How do you cover a patch of protein where aromatic rings, charged side chains and bare backbone lie side by side? Burying the rings is usually favorable, but any polar group buried with them gives up its water and needs a new partner. That was the problem posed by our target, an aminotransferase class I/II-fold pyridoxal phosphate-dependent enzyme from Clostridioides difficile. Every structure and binding effect you will hear about was computed, and none was measured.

Here is the target sequence: MSQVQVIEFLKKYNLNEHIEKIRAEYKKRCLLMLDAMKKHFPEEAKYTEPDGGMFIWVELPESINVDDLLDKAIDAGVAYVSGESFFANNGPKNTMRLNYTTMSEEQIVKGVEILAEVIKKELNYACE

And here is the starting nanobody, numbered sequentially along its chain: EVQLVESGGGLVQAGGSLRLSCVASGITIKNNYMAWYRQPPGNERDWVATIGVYRKYYADSVKGRFTVSRDNAKNTLYLQMNSLEPEDTATYYCWDDNREIWGQGTLVTVSS

Computed backbone of the complex, before any changes:
Amino acid sequence: MSQVQVIEFLKKYNLNEHIEKIRAEYKKRCLLMLDAMKKHFPEEAKYTEPDGGMFIWVELPESINVDDLLDKAIDAGVAYVSGESFFANNGPKNTMRLNYTTMSEEQIVKGVEILAEVIKKELNYACE
Amino acid sequence: EVQLVESGGGLVQAGGSLRLSCVASGITIKNNYMAWYRQPPGNERDWVATIGVYRKYYADSVKGRFTVSRDNAKNTLYLQMNSLEPEDTATYYCWDDNREIWGQGTLVTVSS
């Protein structure tokens, strides 16, 4: 194996190791968010349960408009992306997409707790 | 590695039906938001259908004719296409939102 071949092998090895660390970290954050959602989200809030990746989707009852809810969530200290933006037109207004890859573990847990309370408060208004 | 592989495309006469499959490997698609897109010849890629946790969503042009579904045991996403029209001719792509990855596409040609 030439010296050039050894150098290229080591560069490829370092890149692969870095990628695996990122995947492991994202998986850990995903599981942490799912655990917090299981503990705090009301039953009416449905969500995806991925085994890694970057996003978790939340589906609320159709009576809730997450664009209207966003100001309340921001005032409480959390933000999300409305799911409607991922549809060509006439997308559902009751979905949101959460990204845990930019959050610390503490932010994930606290953010889910805050979001759960915002959703519960909105559900009480929708039921009344 | 993570891959989405579409199959089931082909030539079909107008009024006919096809079922497309998208087999995922390297990930589990259970409850992931997944979608079908299509790219007609010489045109941009258009959204067709999305399957979420408990709901399915369809472009207006395919409502009532197409059905998206998944089989968790086979880790496979499906698109059942009925009452096909020449305007449905396109390359159909599978999309996984969670990782933002595309499949390679499968060609559907609907002849009049």

The nanobody's CDR3 lay along the target from Pro50 to Trp57, CDR2 gathered around the target's Glu59, and framework Trp47 rested on the target's Phe87 and Ala88. Each mutant was compared with the parent sequence, meaning the best design up to that point.

We begin in CDR3 with aspartate 97 to glycine, which was predicted to improve binding. The aspartate had packed against and hydrogen-bonded to the target's Trp57, and formed a salt bridge with the target's Arg97. Glycine gave up the salt bridge but bonded to Trp57 through its backbone, while the binder's framework Tyr37 gained a hydrogen bond to the backbone of the target's Phe86. Perhaps removing the side chain let the surfaces fit better and avoided burying a charge. This mutant became the parent sequence.

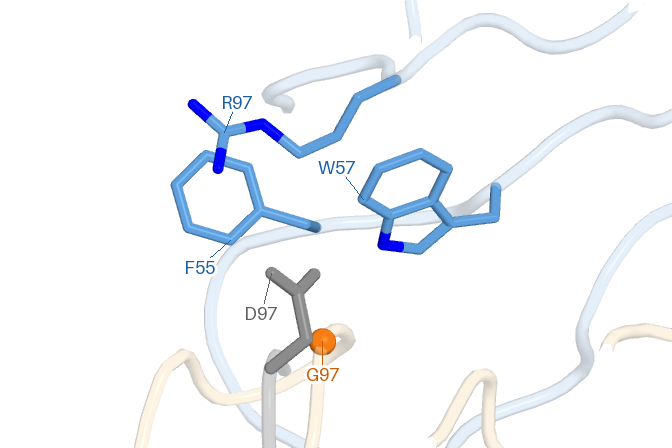
Aspartate 97 to glycine, with the old side chain in gray, the new residue in orange, and the target's Phe55, Trp57 and Arg97 in blue. Dashes in these pictures mark polar contacts in a single prediction; the text counts only contacts that most of the models share.

The next mutant combined tyrosine 33 to lysine in CDR1 with glutamate 100 to phenylalanine in CDR3, and it ranked far worse. Tyr33 had covered the target's Thr48, Trp57, Glu59 and Phe87, while Glu100 lay on the target's Phe55 and now paired with its Arg97. No reliable complex was predicted, so we cannot say whether losing the ring, the salt bridge or both was responsible.

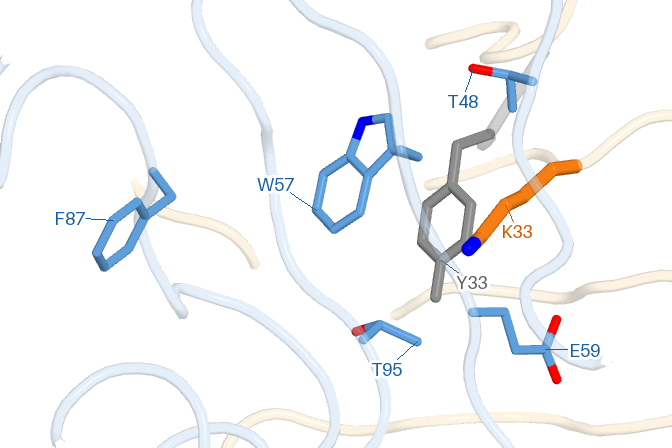
Tyrosine 33 to lysine, with the target's Thr48, Trp57, Glu59 and Phe87.

In CDR2, glycine 52 to lysine made the predicted affinity much lower. The glycine had only grazed the target's Glu59. A lysine might seem a natural partner for that acid, yet the mutant could not be placed with confidence, possibly because the loop had no room for it.

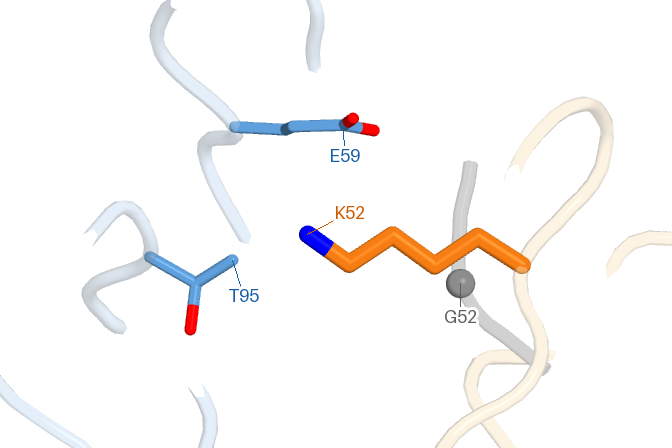
Glycine 52 to lysine, with the target's Glu59 and Thr95.

Tyrosine 57 to arginine, also in CDR2, was expected to hurt. The tyrosine had hydrogen-bonded to the target's Glu59 and packed against its Phe87 and Pro92. Arginine kept Pro92, made salt bridges to Glu59 and Glu62, and bonded to Asn94, but it left Phe87, and the binder's Trp47 came off the target's Ala88. Charge pairs, which compete with water, apparently did not repay the lost packing.

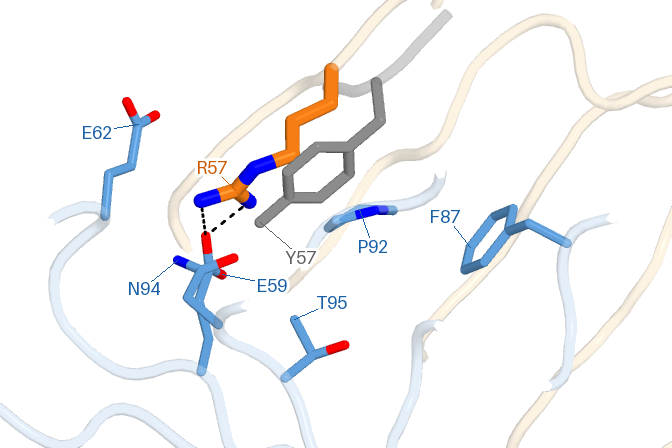
Tyrosine 57 to arginine, with the target's Glu59, Glu62, Phe87, Pro92 and Asn94.

Tyrosine 33 to arginine, together with tyrosine 57 to asparagine, ranked worse. Arg33 paired with the target's Glu59 and lay against Trp57 and Thr95, while Asn57 retained only the target's Pro92. Neither reached the target's Phe87, and the binder's Thr50, Trp47 and Trp95 also lost their packing on the stretch from Phe86 to Ala88. Uncovering that hydrophobic patch was a plausible cost, though the edits cannot be separated.

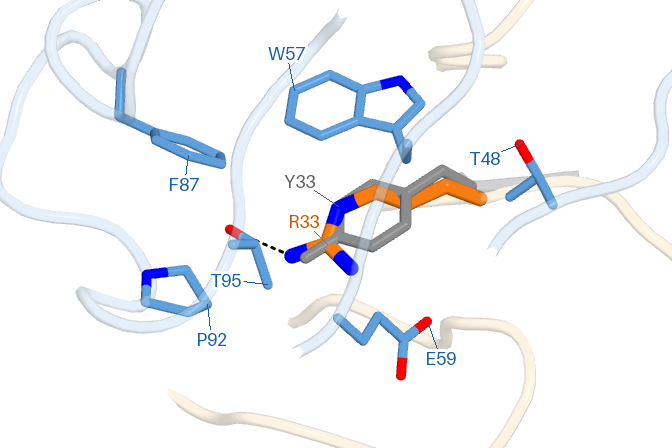
Tyrosine 33 to arginine, with the target's Thr48, Trp57, Glu59, Phe87 and Thr95.

Pairing tyrosine 33 to threonine with valine 53 to proline in CDR2 was predicted to impair binding. Of the tyrosine's partners, threonine kept only the target's Trp57. Valine had packed on the target from Lys46 to Thr48 and on Glu59, to which its backbone also hydrogen-bonded. Proline, which has no amide hydrogen, lost that bond along with the Lys46 contact. Either edit could have contributed.

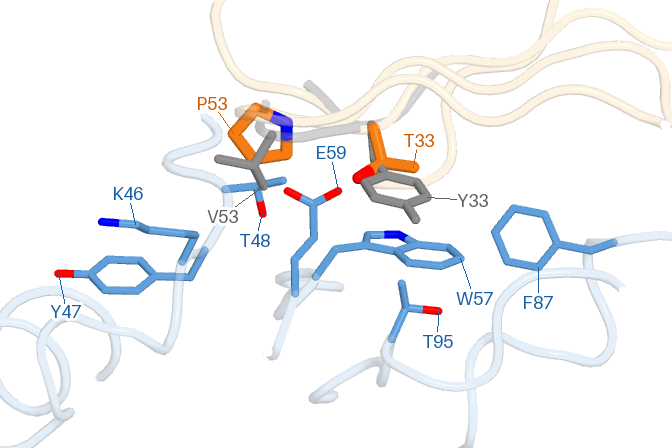
Valine 53 to proline and tyrosine 33 to threonine, with the target's Lys46, Tyr47, Thr48, Trp57, Glu59 and Phe87.

With glycine 97 to asparagine, predicted affinity was much lower. The new side chain packed on the target's Trp57, but the backbone hydrogen bond disappeared. The binder's Trp95 also lost its contact with that ring, although Tyr33 gained a bond to it. Asparagine is neutral, so glycine's earlier advantage over aspartate probably owed more to size or backbone freedom than to charge alone.

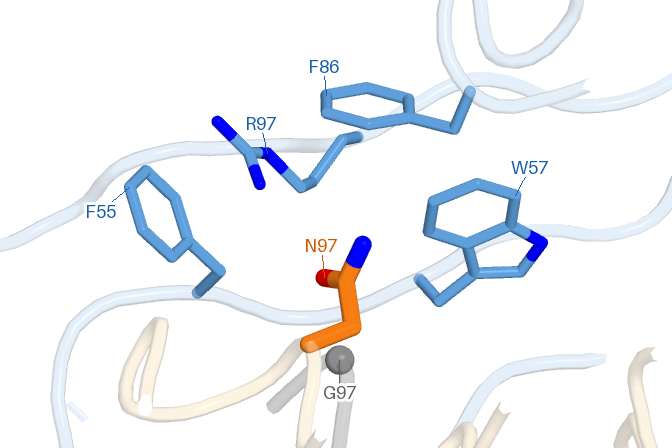
Glycine 97 to asparagine, with the target's Phe55, Trp57, Phe86 and Arg97.

Next door in CDR3, asparagine 98 to isoleucine was expected to hurt. Isoleucine preserved the packing on the target's Thr48 and Pro50, and the backbone pairing with its Met54 and Phe55. It could not reproduce the side-chain hydrogen bonds to Thr48 and the Phe55 backbone. The amide seemed to be satisfying polar groups that a hydrocarbon could only cover.

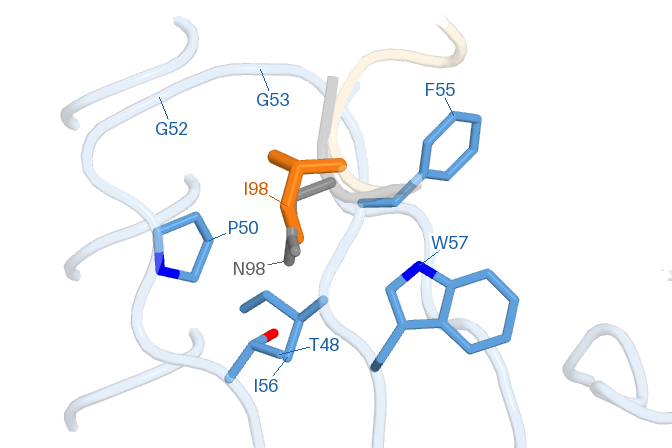
Asparagine 98 to isoleucine, with the target's Thr48, Pro50 and Phe55.

Glycine 52 to asparagine ranked far worse. Where glycine had scarcely met the target's Glu59, asparagine hydrogen-bonded to it, and the binder's Arg55 added a salt bridge. However, the binder's Val53 lost the target's Lys46 and Tyr47, and Tyr33 no longer packed on Glu59. Taken with the lysine result, this suggested that a side chain here disturbed the seating of CDR2.

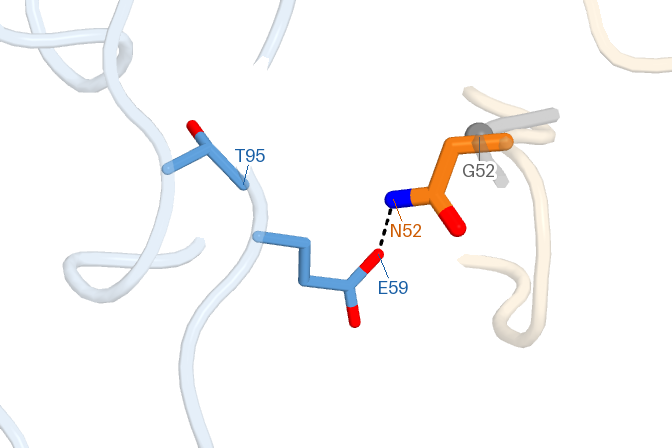
Glycine 52 to asparagine, with the target's Glu59 and Thr95.

Valine 53 to serine, combined with glycine 97 to lysine, was predicted to impair binding severely, and no dependable structure emerged. Serine offered less surface than valine for the target's Lys46 to Thr48, and lysine put a long side chain where glycine had approached the target's Trp57. Both were plausible costs, but neither was isolated.

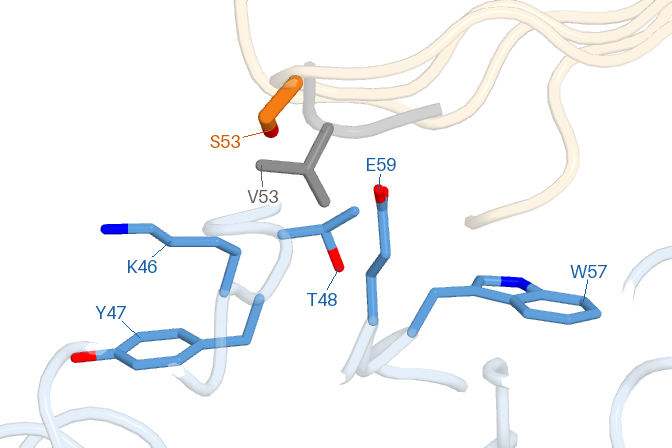
Valine 53 to serine, with the target's Lys46, Tyr47, Thr48, Trp57 and Glu59.

A mutant carrying tyrosine 54 to phenylalanine in CDR2 and glycine 97 to isoleucine ranked far worse. Again the binding arrangement was unresolved. Tyr54 had packed on the target's Lys46 and bonded to Glu59 through its backbone, roles phenylalanine could in principle retain. That pointed toward crowding by isoleucine beside the target's Trp57, without proving it.

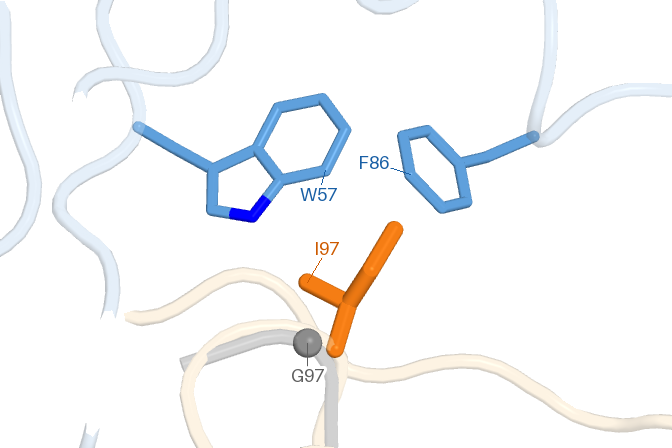
Glycine 97 to isoleucine, with the target's Trp57 and Phe86.

Arginine 99 to threonine, in CDR3, left predicted affinity about the same. Arginine had formed a salt bridge with the target's Asp51 and lain over its Gly52 and Gly53. Threonine kept only Gly53, but the binder's Thr28 picked up hydrogen bonds to Asp51, which may have compensated. The parent sequence kept its arginine.

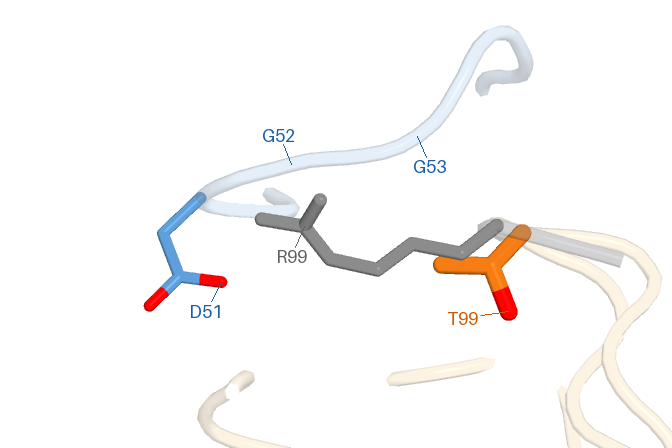
Arginine 99 to threonine, with the target's Asp51, Gly52 and Gly53.

Asparagine 32 to serine in CDR1, along with valine 53 to tyrosine, was expected to hurt badly. Position 32 made only glancing contact before and after. Tyr53 merely brushed the target's Tyr47, Glu49 and Glu59, without valine's close packing or backbone hydrogen bond. The ring may have been too large to sit there, although the serine's share remained unknown.

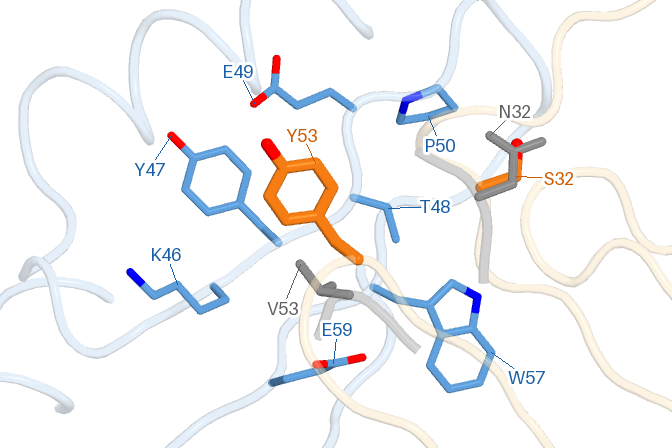
Valine 53 to tyrosine and asparagine 32 to serine, with the target's Lys46 to Pro50 and Glu59.

Tyrosine 33 to histidine, together with arginine 55 to phenylalanine in CDR2, ranked better. Histidine kept only the target's Trp57 from the tyrosine's broad footprint. Phenylalanine gave up the salt bridge to the target's Glu62, but still packed there and added a backbone hydrogen bond to Glu59. The binder's Tyr57 also gained a bond to the target's Asn94, and Thr28 gained one to Asp51. The loops may have settled more comfortably, but neither edit can take the credit alone. Both went forward into the new parent sequence.

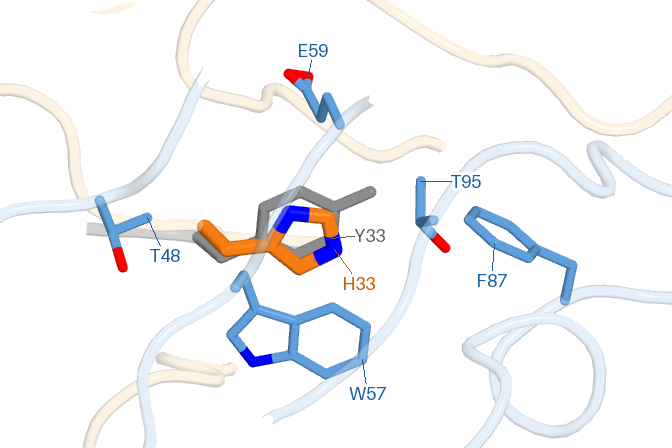
Tyrosine 33 to histidine, with the target's Thr48, Trp57, Glu59 and Phe87.

For asparagine 98 to arginine, predicted affinity was much lower. Arginine held the backbone pairing and the packing, and it added a salt bridge to the target's Asp51 and a hydrogen bond to the Glu49 backbone. Like isoleucine, though, it lacked asparagine's side-chain bonds to the target's Thr48 and Phe55 backbone. Those particular bonds seemed to matter, though the contacts did not explain why the drop was so large.

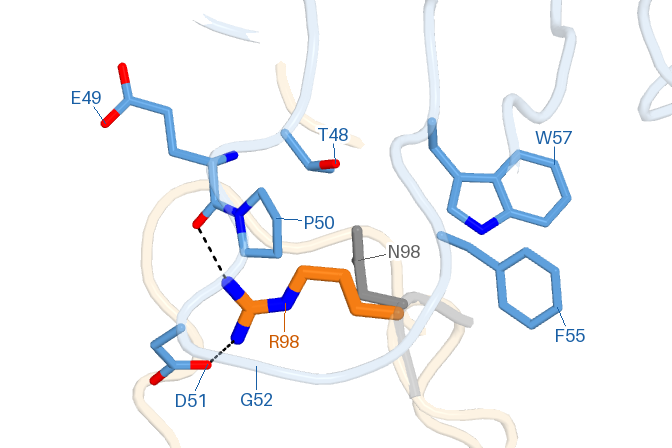
Asparagine 98 to arginine, with the target's Thr48, Glu49, Pro50, Asp51 and Phe55.

Histidine 33 to tyrosine, with tyrosine 57 to leucine, was predicted to impair binding greatly, and gave no trustworthy complex. His33 had rested on the target's Trp57. The binder's Tyr57 had bonded to the target's Glu59 and Asn94 while packing on Glu59, Phe87, Pro92 and Thr95. Leucine has neither ring nor hydroxyl, and Tyr33 had been tolerated earlier, so leucine was the likelier cause, although a mismatch between Tyr33 and the binder's new Phe55 remained possible.

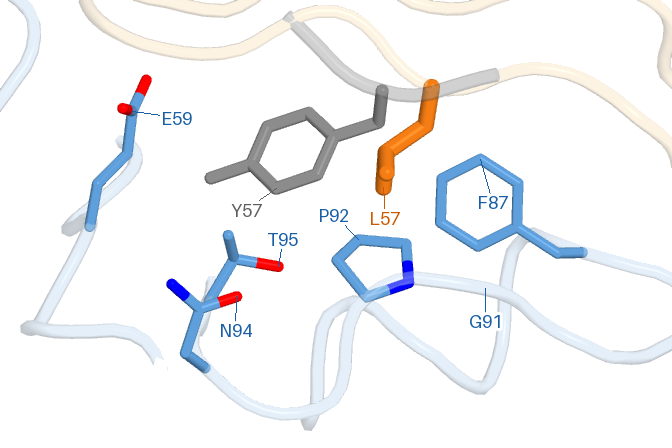
Tyrosine 57 to leucine, with the target's Glu59, Phe87, Pro92, Asn94 and Thr95.

The best design therefore carried aspartate 97 to glycine, tyrosine 33 to histidine and arginine 55 to phenylalanine. It ranked far better than the start, and its interface was predicted with confidence.

Here is its sequence: EVQLVESGGGLVQAGGSLRLSCVASGITIKNNHMAWYRQPPGNERDWVATIGVYFKYYADSVKGRFTVSRDNAKNTLYLQMNSLEPEDTATYYCWDGNREIWGQGTLVTVSS

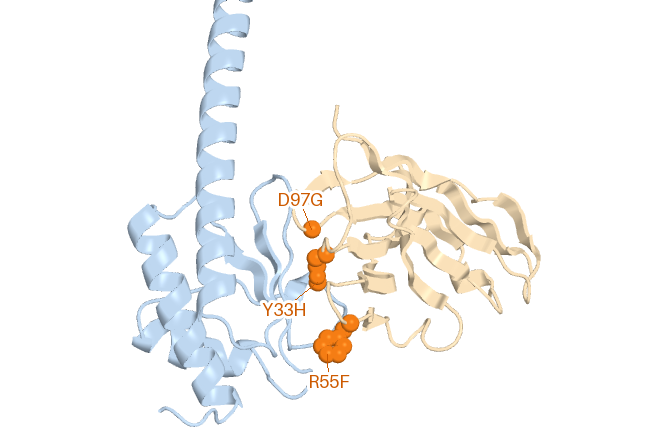
The final complex, with the target in pale blue, the binder in pale orange, and side chains that differ from the start as orange spheres.

So what did this target want from a binder? In CDR3, the predictions favored glycine at 97, with its backbone bonded to the target's Trp57, and asparagine at 98, reaching the target's Thr48 and Phe55 backbone. Position 99 accepted either arginine or threonine. In CDR2, they favored glycine at 52, a compact valine at 53 against the target's Lys46 to Thr48, and backbone hydrogen bonds from positions 53 to 55 to the target's Glu59. At 57 they favored tyrosine, offering a ring to the target's Phe87 and Pro92 and a hydroxyl to its polar neighbors. Histidine at 33 and phenylalanine at 55 were favored as a pair, while the binder's Tyr37, Trp47, Thr50 and Trp95 engaged the target's Phe86 to Ala88.

The predictions argued against adding side chains at binder positions 52 and 97, replacing the amide at 98, or trading aromatic packing for charge pairs. Both steps that improved predicted binding gave up a salt bridge, and on this site close fit and well-placed hydrogen bonds appeared to count for more.